# A minibinder against large ribosomal subunit protein uL6

Target, uL6: MSRVGKQPVEIPSGVTVTVTPDNVVTVKGTKGQLEKAMHKDMKIAVEDNKVVVTRPSDSKNHKALHGLTRALINNMVIGVTEGFSKTLQLVGVGYKAQLKGKSLILNLGYSHPIEVASIEGVTFEIPDANTVVVKGINKELVGSVAADIRTFRKPEPYKGKGIKYSDEVIRRKEGKTGK

Starting binder: EDFFAEFDFDEDDLEELLEAFFEGDEEAGRRVLRRMERKARRRGEEAEEAVEKLEEAFFFFPEEFNEMVMKLLNR

Predicted structure:
């Protein structure tokens, strides 16, 4: 592991990071604000437009908490500046996505369409009928919502029908052409 | 019942994945996960599902990922 070859979390212009004595980190940016309490064993400092996380020892537990704390702060910084999105593809004849106000309506070959109610902090976009973009500033929330949507029709191995992540490779089983 | 507690991941792979997580090195993490996926294919669908869940956590759910890996390394 090379801590020297990896940077602290960079703080872009327009982003404010504050840390309380109880390790509550608040990150404010152009897209909003996030706040999270970090593990008390980690030392978190804001220096020269960087967030530096220091662990008290090289124990496996402290290394894990150090990596976790850094990842969470980095995600917060990106979230309040750029935001996060997860793109889903609907693969299958007759599958489509539509907006109903802020809610998502999915036709996935079931007898009834599936309605995904609006979720605070999450925006759905449908650039075309086979594509759903889940957007928000909270990476974990975006990921969780995208994962829930995928579970309505996970990709099947024979024809690749279902809901897949845009960067997901679906391995098809040789010798069958199901449907 | 803890699905990951029953699955025998290669400890060296898990440690390497955790190191990639520490460094924020997604490319290194992806390389390890591809290797783990190849090994899982030889062991069956249950192993493949386990690696898929680990990959999802690595990229999107850092608290869950940290808990999963530390639990596996400490058993």
């Amino acid at each position: 592991m090379s801590r020297v070859g990896k940077q602290p979390v960079e703080i872009p212009s327009g982003v404010t990071v504050t840390v309380t004595p109880d390790n509550v980190v608040t990150v404010k940016g152009t897209k909003g604000q996030l706040e999270k309490a970090m593990h008390k064993d980690m030392k978190i400092a804001v220096e020269d437009n960087k967030v530096v996380v220091t662990r008290p020892s090289d124990s496996k537990n402290h290394k894990a908490l150090h990596g976790l704390t850094r990842a969470l702060i980095n995600n917060m910084v990106i979230g309040v500046t750029e935001g996060f999105s997860k793109t889903l593809q609907l693969v299958g004849v007759g599958y489509k996505a539509q907006l109903k106000g802020k809610s998502l309506i999915l036709n996935l070959g079931y007898s009834h369409p599936i309605e995904v109610a609006s979720i605070e902090g999450v925006t759905f976009e449908i650039p075309d009928a086979n594509t759903v973009v889940v957007k928000g500033i909270n990476k974990e929330l975006v990921g969780s919502v995208a994962a829930d949507i995928r579970t309505f029709r996970k990709p099947e191995p024979y024809k690749g029908k279902g809901i897949k992540y845009s960067d997901e490779v679906i391995r098809r089983k040789e010798g069958k052409t199901g449907k | 019942e803890d699905f990951f507690a029953e699955f025998d991941f290669d400890e060296d792979d898990l440690e390497e994945l955790l190191e990639a997580f520490f460094e924020g090195d997604e490319e290194a993490g992806r390389r390890v996960l591809r290797r783990m996926e190849r090994k899982a294919r030889r062991r069956g669908e249950e192993a493949e599902e386990a690696v898929e869940k680990l990959e999802e956590a690595f990229f999107f759910f850092p608290e869950e990922f940290n808990e999963m890996v530390m639990k596996l390394l400490n058993r």

All structures and binding outcomes here are computer predictions, and none was measured.

## Around the target's Gly143 and Leu68

The predicted change in binding for F60W with N66V was a large increase. On the binder's fourth helix, Trp60 kept phenylalanine's contacts with the target's Lys86, Lys139 and Gly143 and also reached Val142. Val66, on the fifth helix, lay against the target's Ala64 and Leu68, as asparagine had. Both replacements plausibly buried more nonpolar surface, and this variant became the template, the design on which further replacements were made.

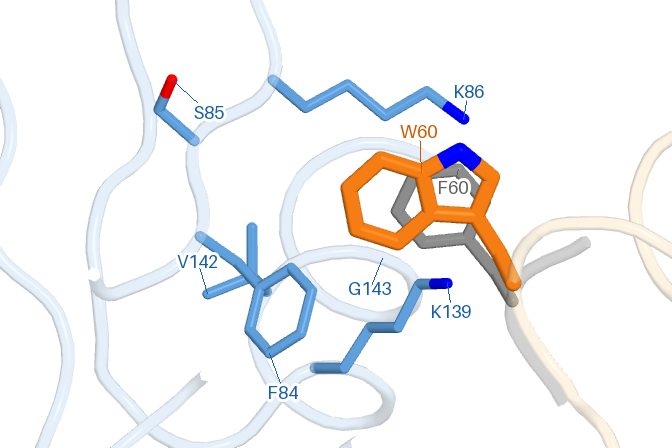
F60W near the target's Lys86, Lys139, Val142 and Gly143, with the old side chain gray, the new one orange and target residues blue. Dashes in these pictures mark polar contacts in a single prediction; the description keeps to bonds found in a majority of the models.

With E19Q, F21W and F61G, predicted affinity fell far below the template's. In the binder's second helix, position 19 made no lasting contact either way, while Trp21 added the target's Gly67 and Leu68 to Ala71. Gly61 gave up the loop's packing against the target's Glu140, Gly143 and Ser144. That loss, a floppier loop or tryptophan's bulk could have been responsible.

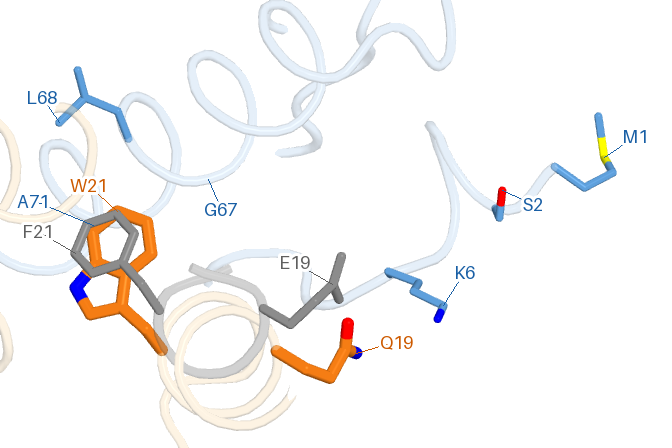
F21W and E19Q, with the target's Lys6, Gly67, Leu68 and Ala71.

The variant carrying F22Y, E37Q and P62L was predicted to bind much like the template. Tyr22 stayed on the target's Lys63 and Ala64 but lost Gly67 and a backbone hydrogen bond to Arg70. Gln37 dropped a salt bridge to the target's Arg171, and Leu62, in the fifth helix, exchanged the target's Glu140 for Ala71. The lost contacts were apparently dispensable or compensated.

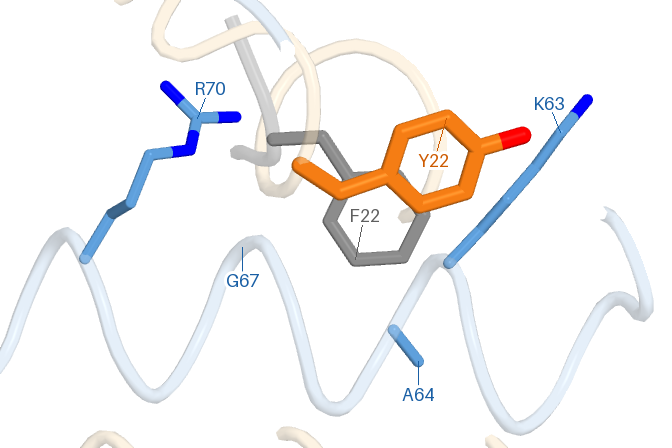
F22Y beside the target's Lys63, Ala64, Gly67 and Arg70.

## The binder's 59–63 turn and its neighbours

Against the template, the R41S, W60D and F61H variant was probably a much weaker binder. Ser41, in the third helix, removed a positive charge from beside the target's Arg171. Asp60 paired with the target's Lys86 but lost Lys139 and Val142, and His61 kept only Ser144. A salt bridge seemed a poor substitute for broad aromatic packing.

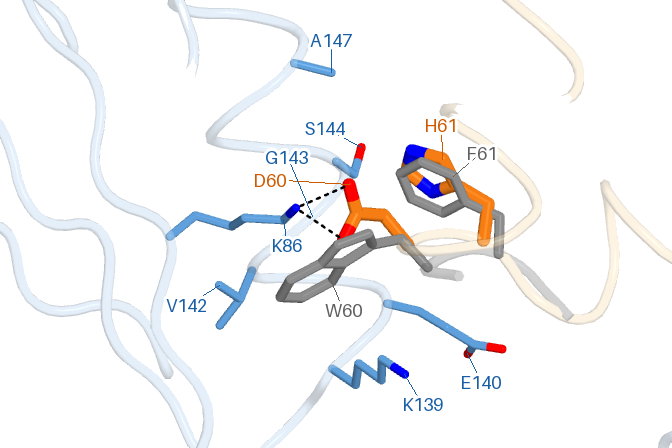
W60D and F61H among the target's Lys86, Lys139, Val142, Gly143 and Ser144.

For F61R, P62I and M70F, the computed change in binding was a decrease. Arg61 lost the target's Glu140, Ile62 spread over Leu68, Ala71 and Leu72, and Phe70, on the fifth helix, traded the target's Lys60 for Asn61. New salt bridges appeared elsewhere, so the contacts offered no clear explanation.

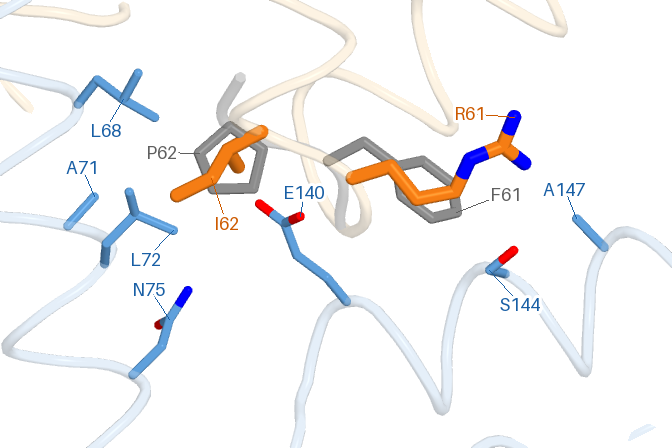
P62I and F61R near the target's Leu68, Ala71, Leu72, Glu140 and Ser144.

Modelled affinity also diminished with P62I and E63D. Asp63 kept the salt bridge to the target's Lys36 but no longer reached Leu68, and the binder's Phe61 lost the target's Glu140. Ile62 again covered the nonpolar patch. Since leucine had been tolerated there, isoleucine's β-branch may have suited the start of the helix poorly, though it was never tried alone.

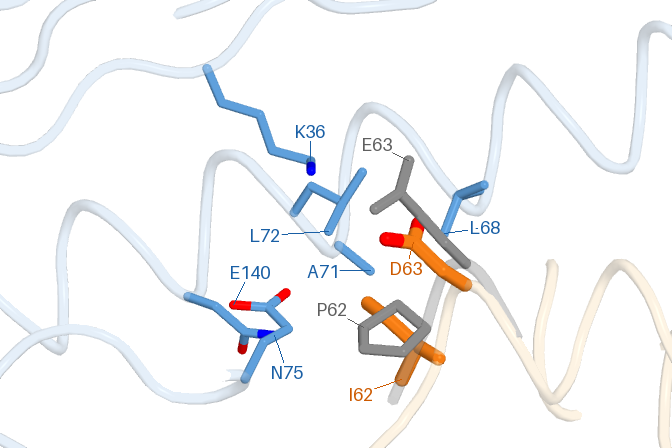
E63D and P62I with the target's Lys36, Leu68, Ala71, Leu72 and Glu140.

With E37M and F59Y, the binder was expected to hold the target about as tightly as the template did. Met37 forfeited the salt bridge to the target's Arg171, again at no evident cost. Position 59 hydrogen-bonded to the target's Lys139 through its backbone, which tyrosine did just as phenylalanine had.

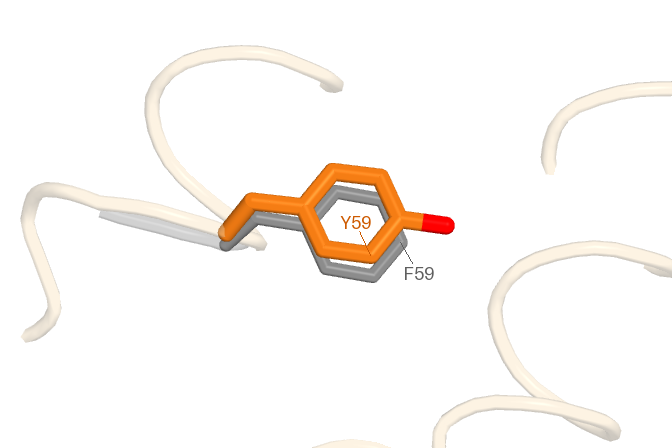
F59Y, with no target residue near enough to be drawn.

## The faces of the second and fourth helices

Compared with the template, the F22I, E56Q and F61N variant was probably the stronger binder. Ile22 kept the target's Lys63 and Ala64, while the binder's Phe21 gained Gly67. Gln56 exchanged a hydrogen bond to the target's Tyr165 for bonds to Lys86 and the Gly143 backbone; an amide can donate to a backbone carbonyl, which a carboxylate cannot. Asn61 touched only the target's Glu140, so a ring there was evidently not essential. The three replacements, whose contributions could not be separated, were carried forward as the new template.

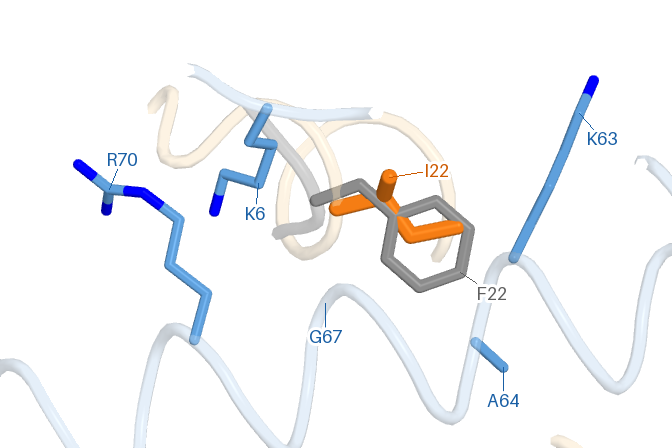
F22I next to the target's Lys63, Ala64, Gly67 and Arg70.

E15D with E64R produced essentially no change in predicted binding. The shorter Asp15 still formed the salt bridge to the target's Lys60, and the binder's position 64 had no stable contact with either charge.

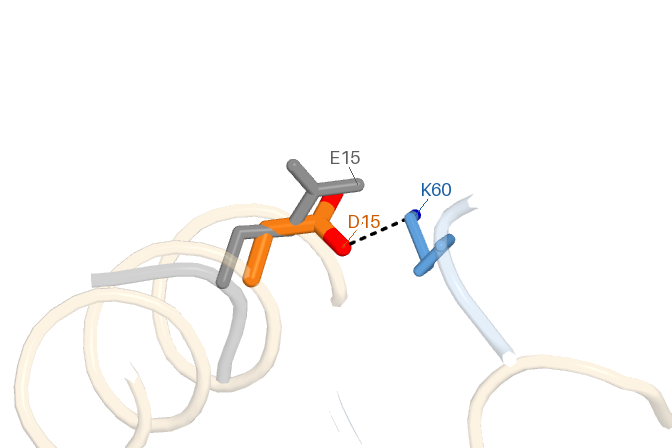
E15D opposite the target's Lys60.

Under L18V and E49Y, computed affinity dropped sharply from the template's. Leu18, in the second helix, had rested on the target's Lys60, whose long aliphatic stem offers a packing surface. Valine fell short of it, and the binder's Met70 lost that lysine too. Position 49, in the fourth helix, only grazed the target's Lys154 before and after, making L18V the likelier cause.

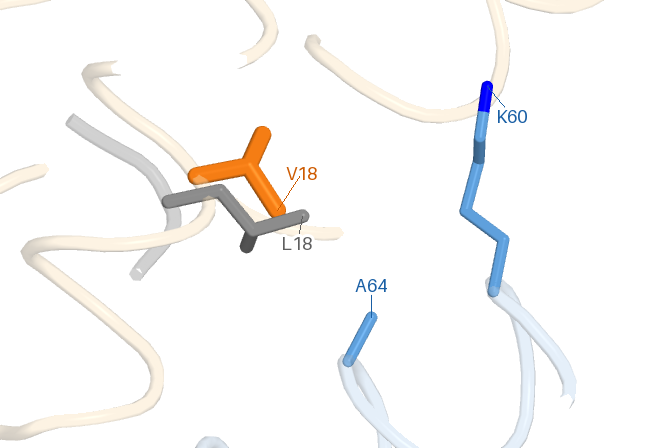
L18V near the target's Lys60 and Ala64.

## The charged rim

The E15D, G24E and R41E variant was predicted to bind about as well as the template. Asp15 held the target's Lys60, Glu24 reached from a loop to pair with Arg70, and Glu41 turned a like-charge encounter with Arg171 into a salt bridge. Such pairs may have earned little because water competes for exposed charges.

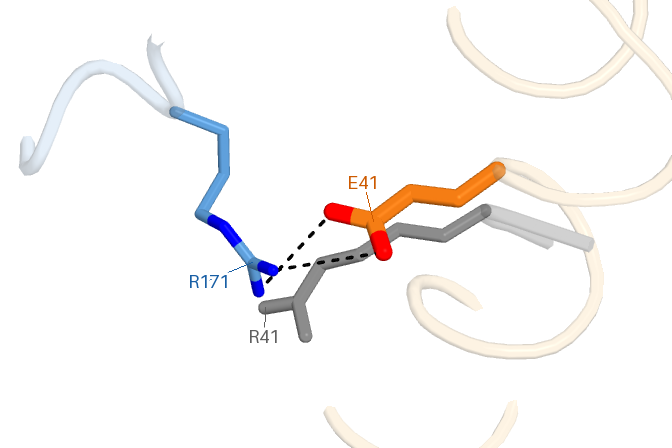
R41E facing the target's Arg171.

Next to the template, the G24D, E45D and E63I variant was probably an equally good binder. Asp24 paired with the target's Arg70, while Asp45, on the fourth helix, lost Lys173. Ile63 replaced the salt bridge to the target's Lys36 with packing on that lysine, Leu68 and Leu72, apparently an even trade.

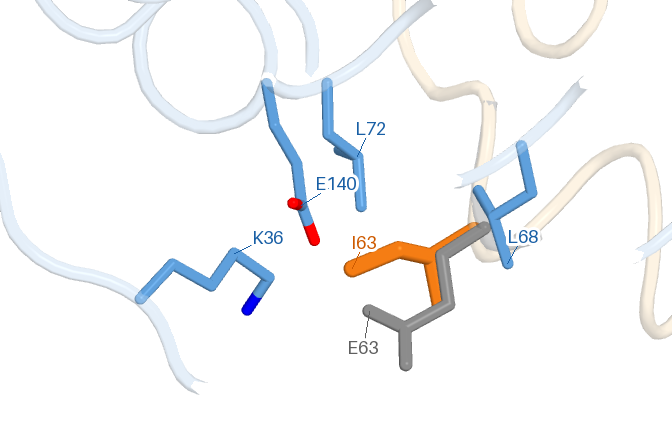
E63I among the target's Lys36, Leu68, Leu72 and Glu140.

## Along the target's helix from Lys60 to Asn75

Predicted binding decreased with F59G, E63W and M70E. Gly59 kept its backbone bond to the target's Lys139, though glycine can loosen a helix. Trp63 covered the target's Leu68 and Leu72 but abandoned Lys36, and the binder's Val66 lost Leu68. Glu70 scarcely met the target's Ala64, where methionine had packed on both it and Lys60. Any of the three could have contributed.

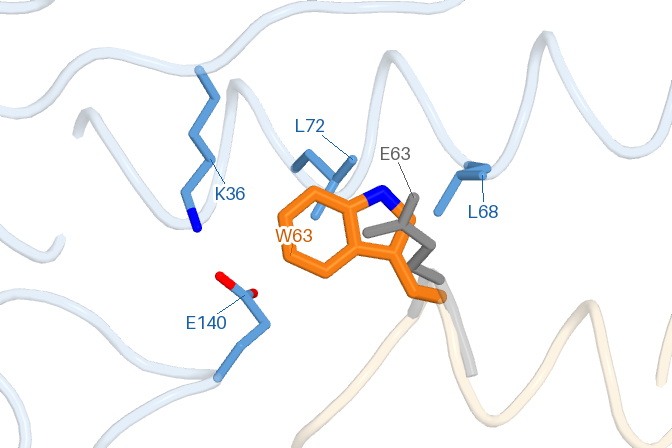
E63W with the target's Lys36, Leu68, Leu72 and Glu140.

The template's modelled affinity was retained with E23L, E45M and P62N. Position 23 stayed at the fringe, and Met45 traded the salt bridge to the target's Lys173 for packing on Pro157. Asn62 gave up proline's contacts with the target's Ala71, Leu72 and Glu140 but hydrogen-bonded to Asn75, suggesting that proline was not required.

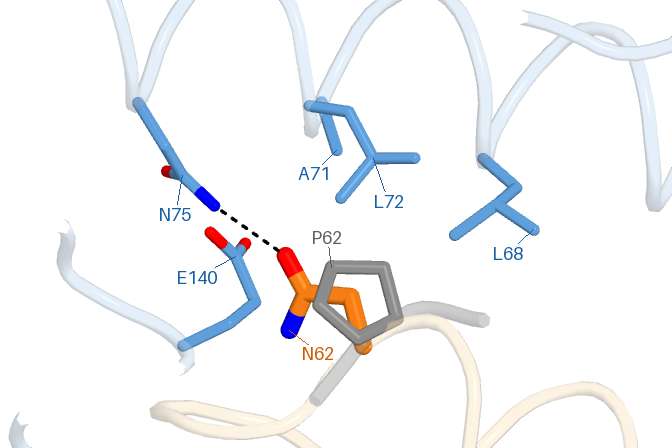
P62N near the target's Ala71, Leu72, Asn75 and Glu140.

With F21W, I22W and M70Q, the binder was expected to hold the target far more loosely than the template did. Trp21 touched the same target residues as phenylalanine, Trp22 lost Ala64, and Gln70 left Lys60 for a hydrogen bond to the target's Asn61. Two indoles may have been too bulky against this helix face. Both F21W variants fared badly, although other replacements accompanied it each time.

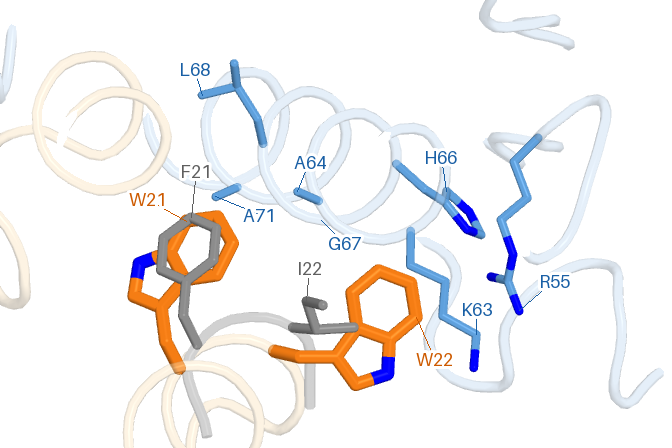
I22W and F21W against the target's Lys63, Ala64, Gly67, Leu68 and Ala71.

Versus the template, the E15D and E49Y variant was probably just as good a binder. Asp15 again paired with the target's Lys60, and Tyr49 made no persistent contact. With E49Y tolerated here, the earlier large loss pointed to L18V.

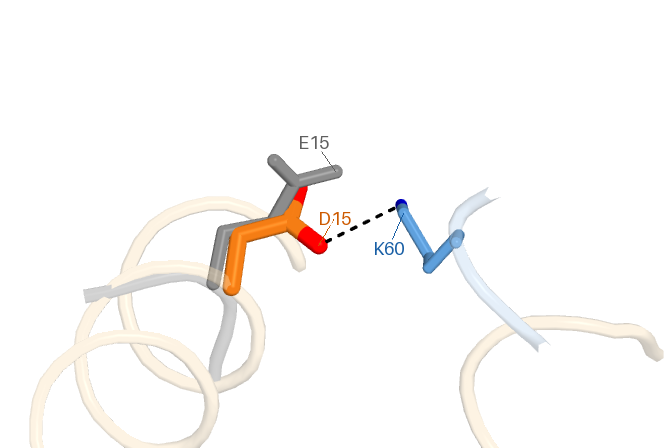
E15D beside the target's Lys60.

## The complex as a whole

The best design carried F22I, E56Q, F60W, F61N and N66V. It was predicted to bind far better than the starting design, with a confidently modelled interface.

Its sequence: EDFFAEFDFDEDDLEELLEAFIEGDEEAGRRVLRRMERKARRRGEEAEEAVEKLEQAFFWNPEEFVEMVMKLLNR

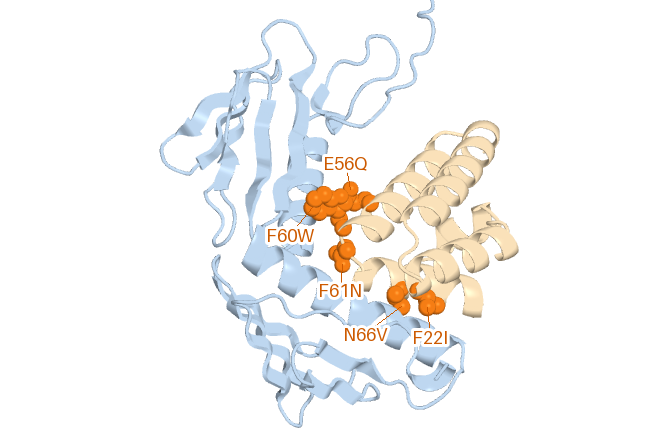
The final complex, with the target pale blue, the binder pale orange and side chains that differ from the start as orange spheres.

The predictions favored close-fitting nonpolar side chains along the target's helix from Lys60 to Leu72: on the binder, Leu18 long enough to reach the lysine, Phe21, Ile22, Val66 and Met70. At the patch around the target's Val142 and Gly143, they favored a large aromatic at binder position 60, flanked by the amides of Gln56 and Asn61. These preferences came mostly from combined replacements.

Binder position 15 accepted either acid, and the outlying salt bridges could be gained or lost with little predicted effect. The predictions argued against shortening Leu18 and, less directly, against tryptophan at 21, 22 or 63, aspartate at 60 or 63, glycine at 59 or 61, histidine or arginine at 61, isoleucine at 62, and aromatic or polar substitutes for Met70.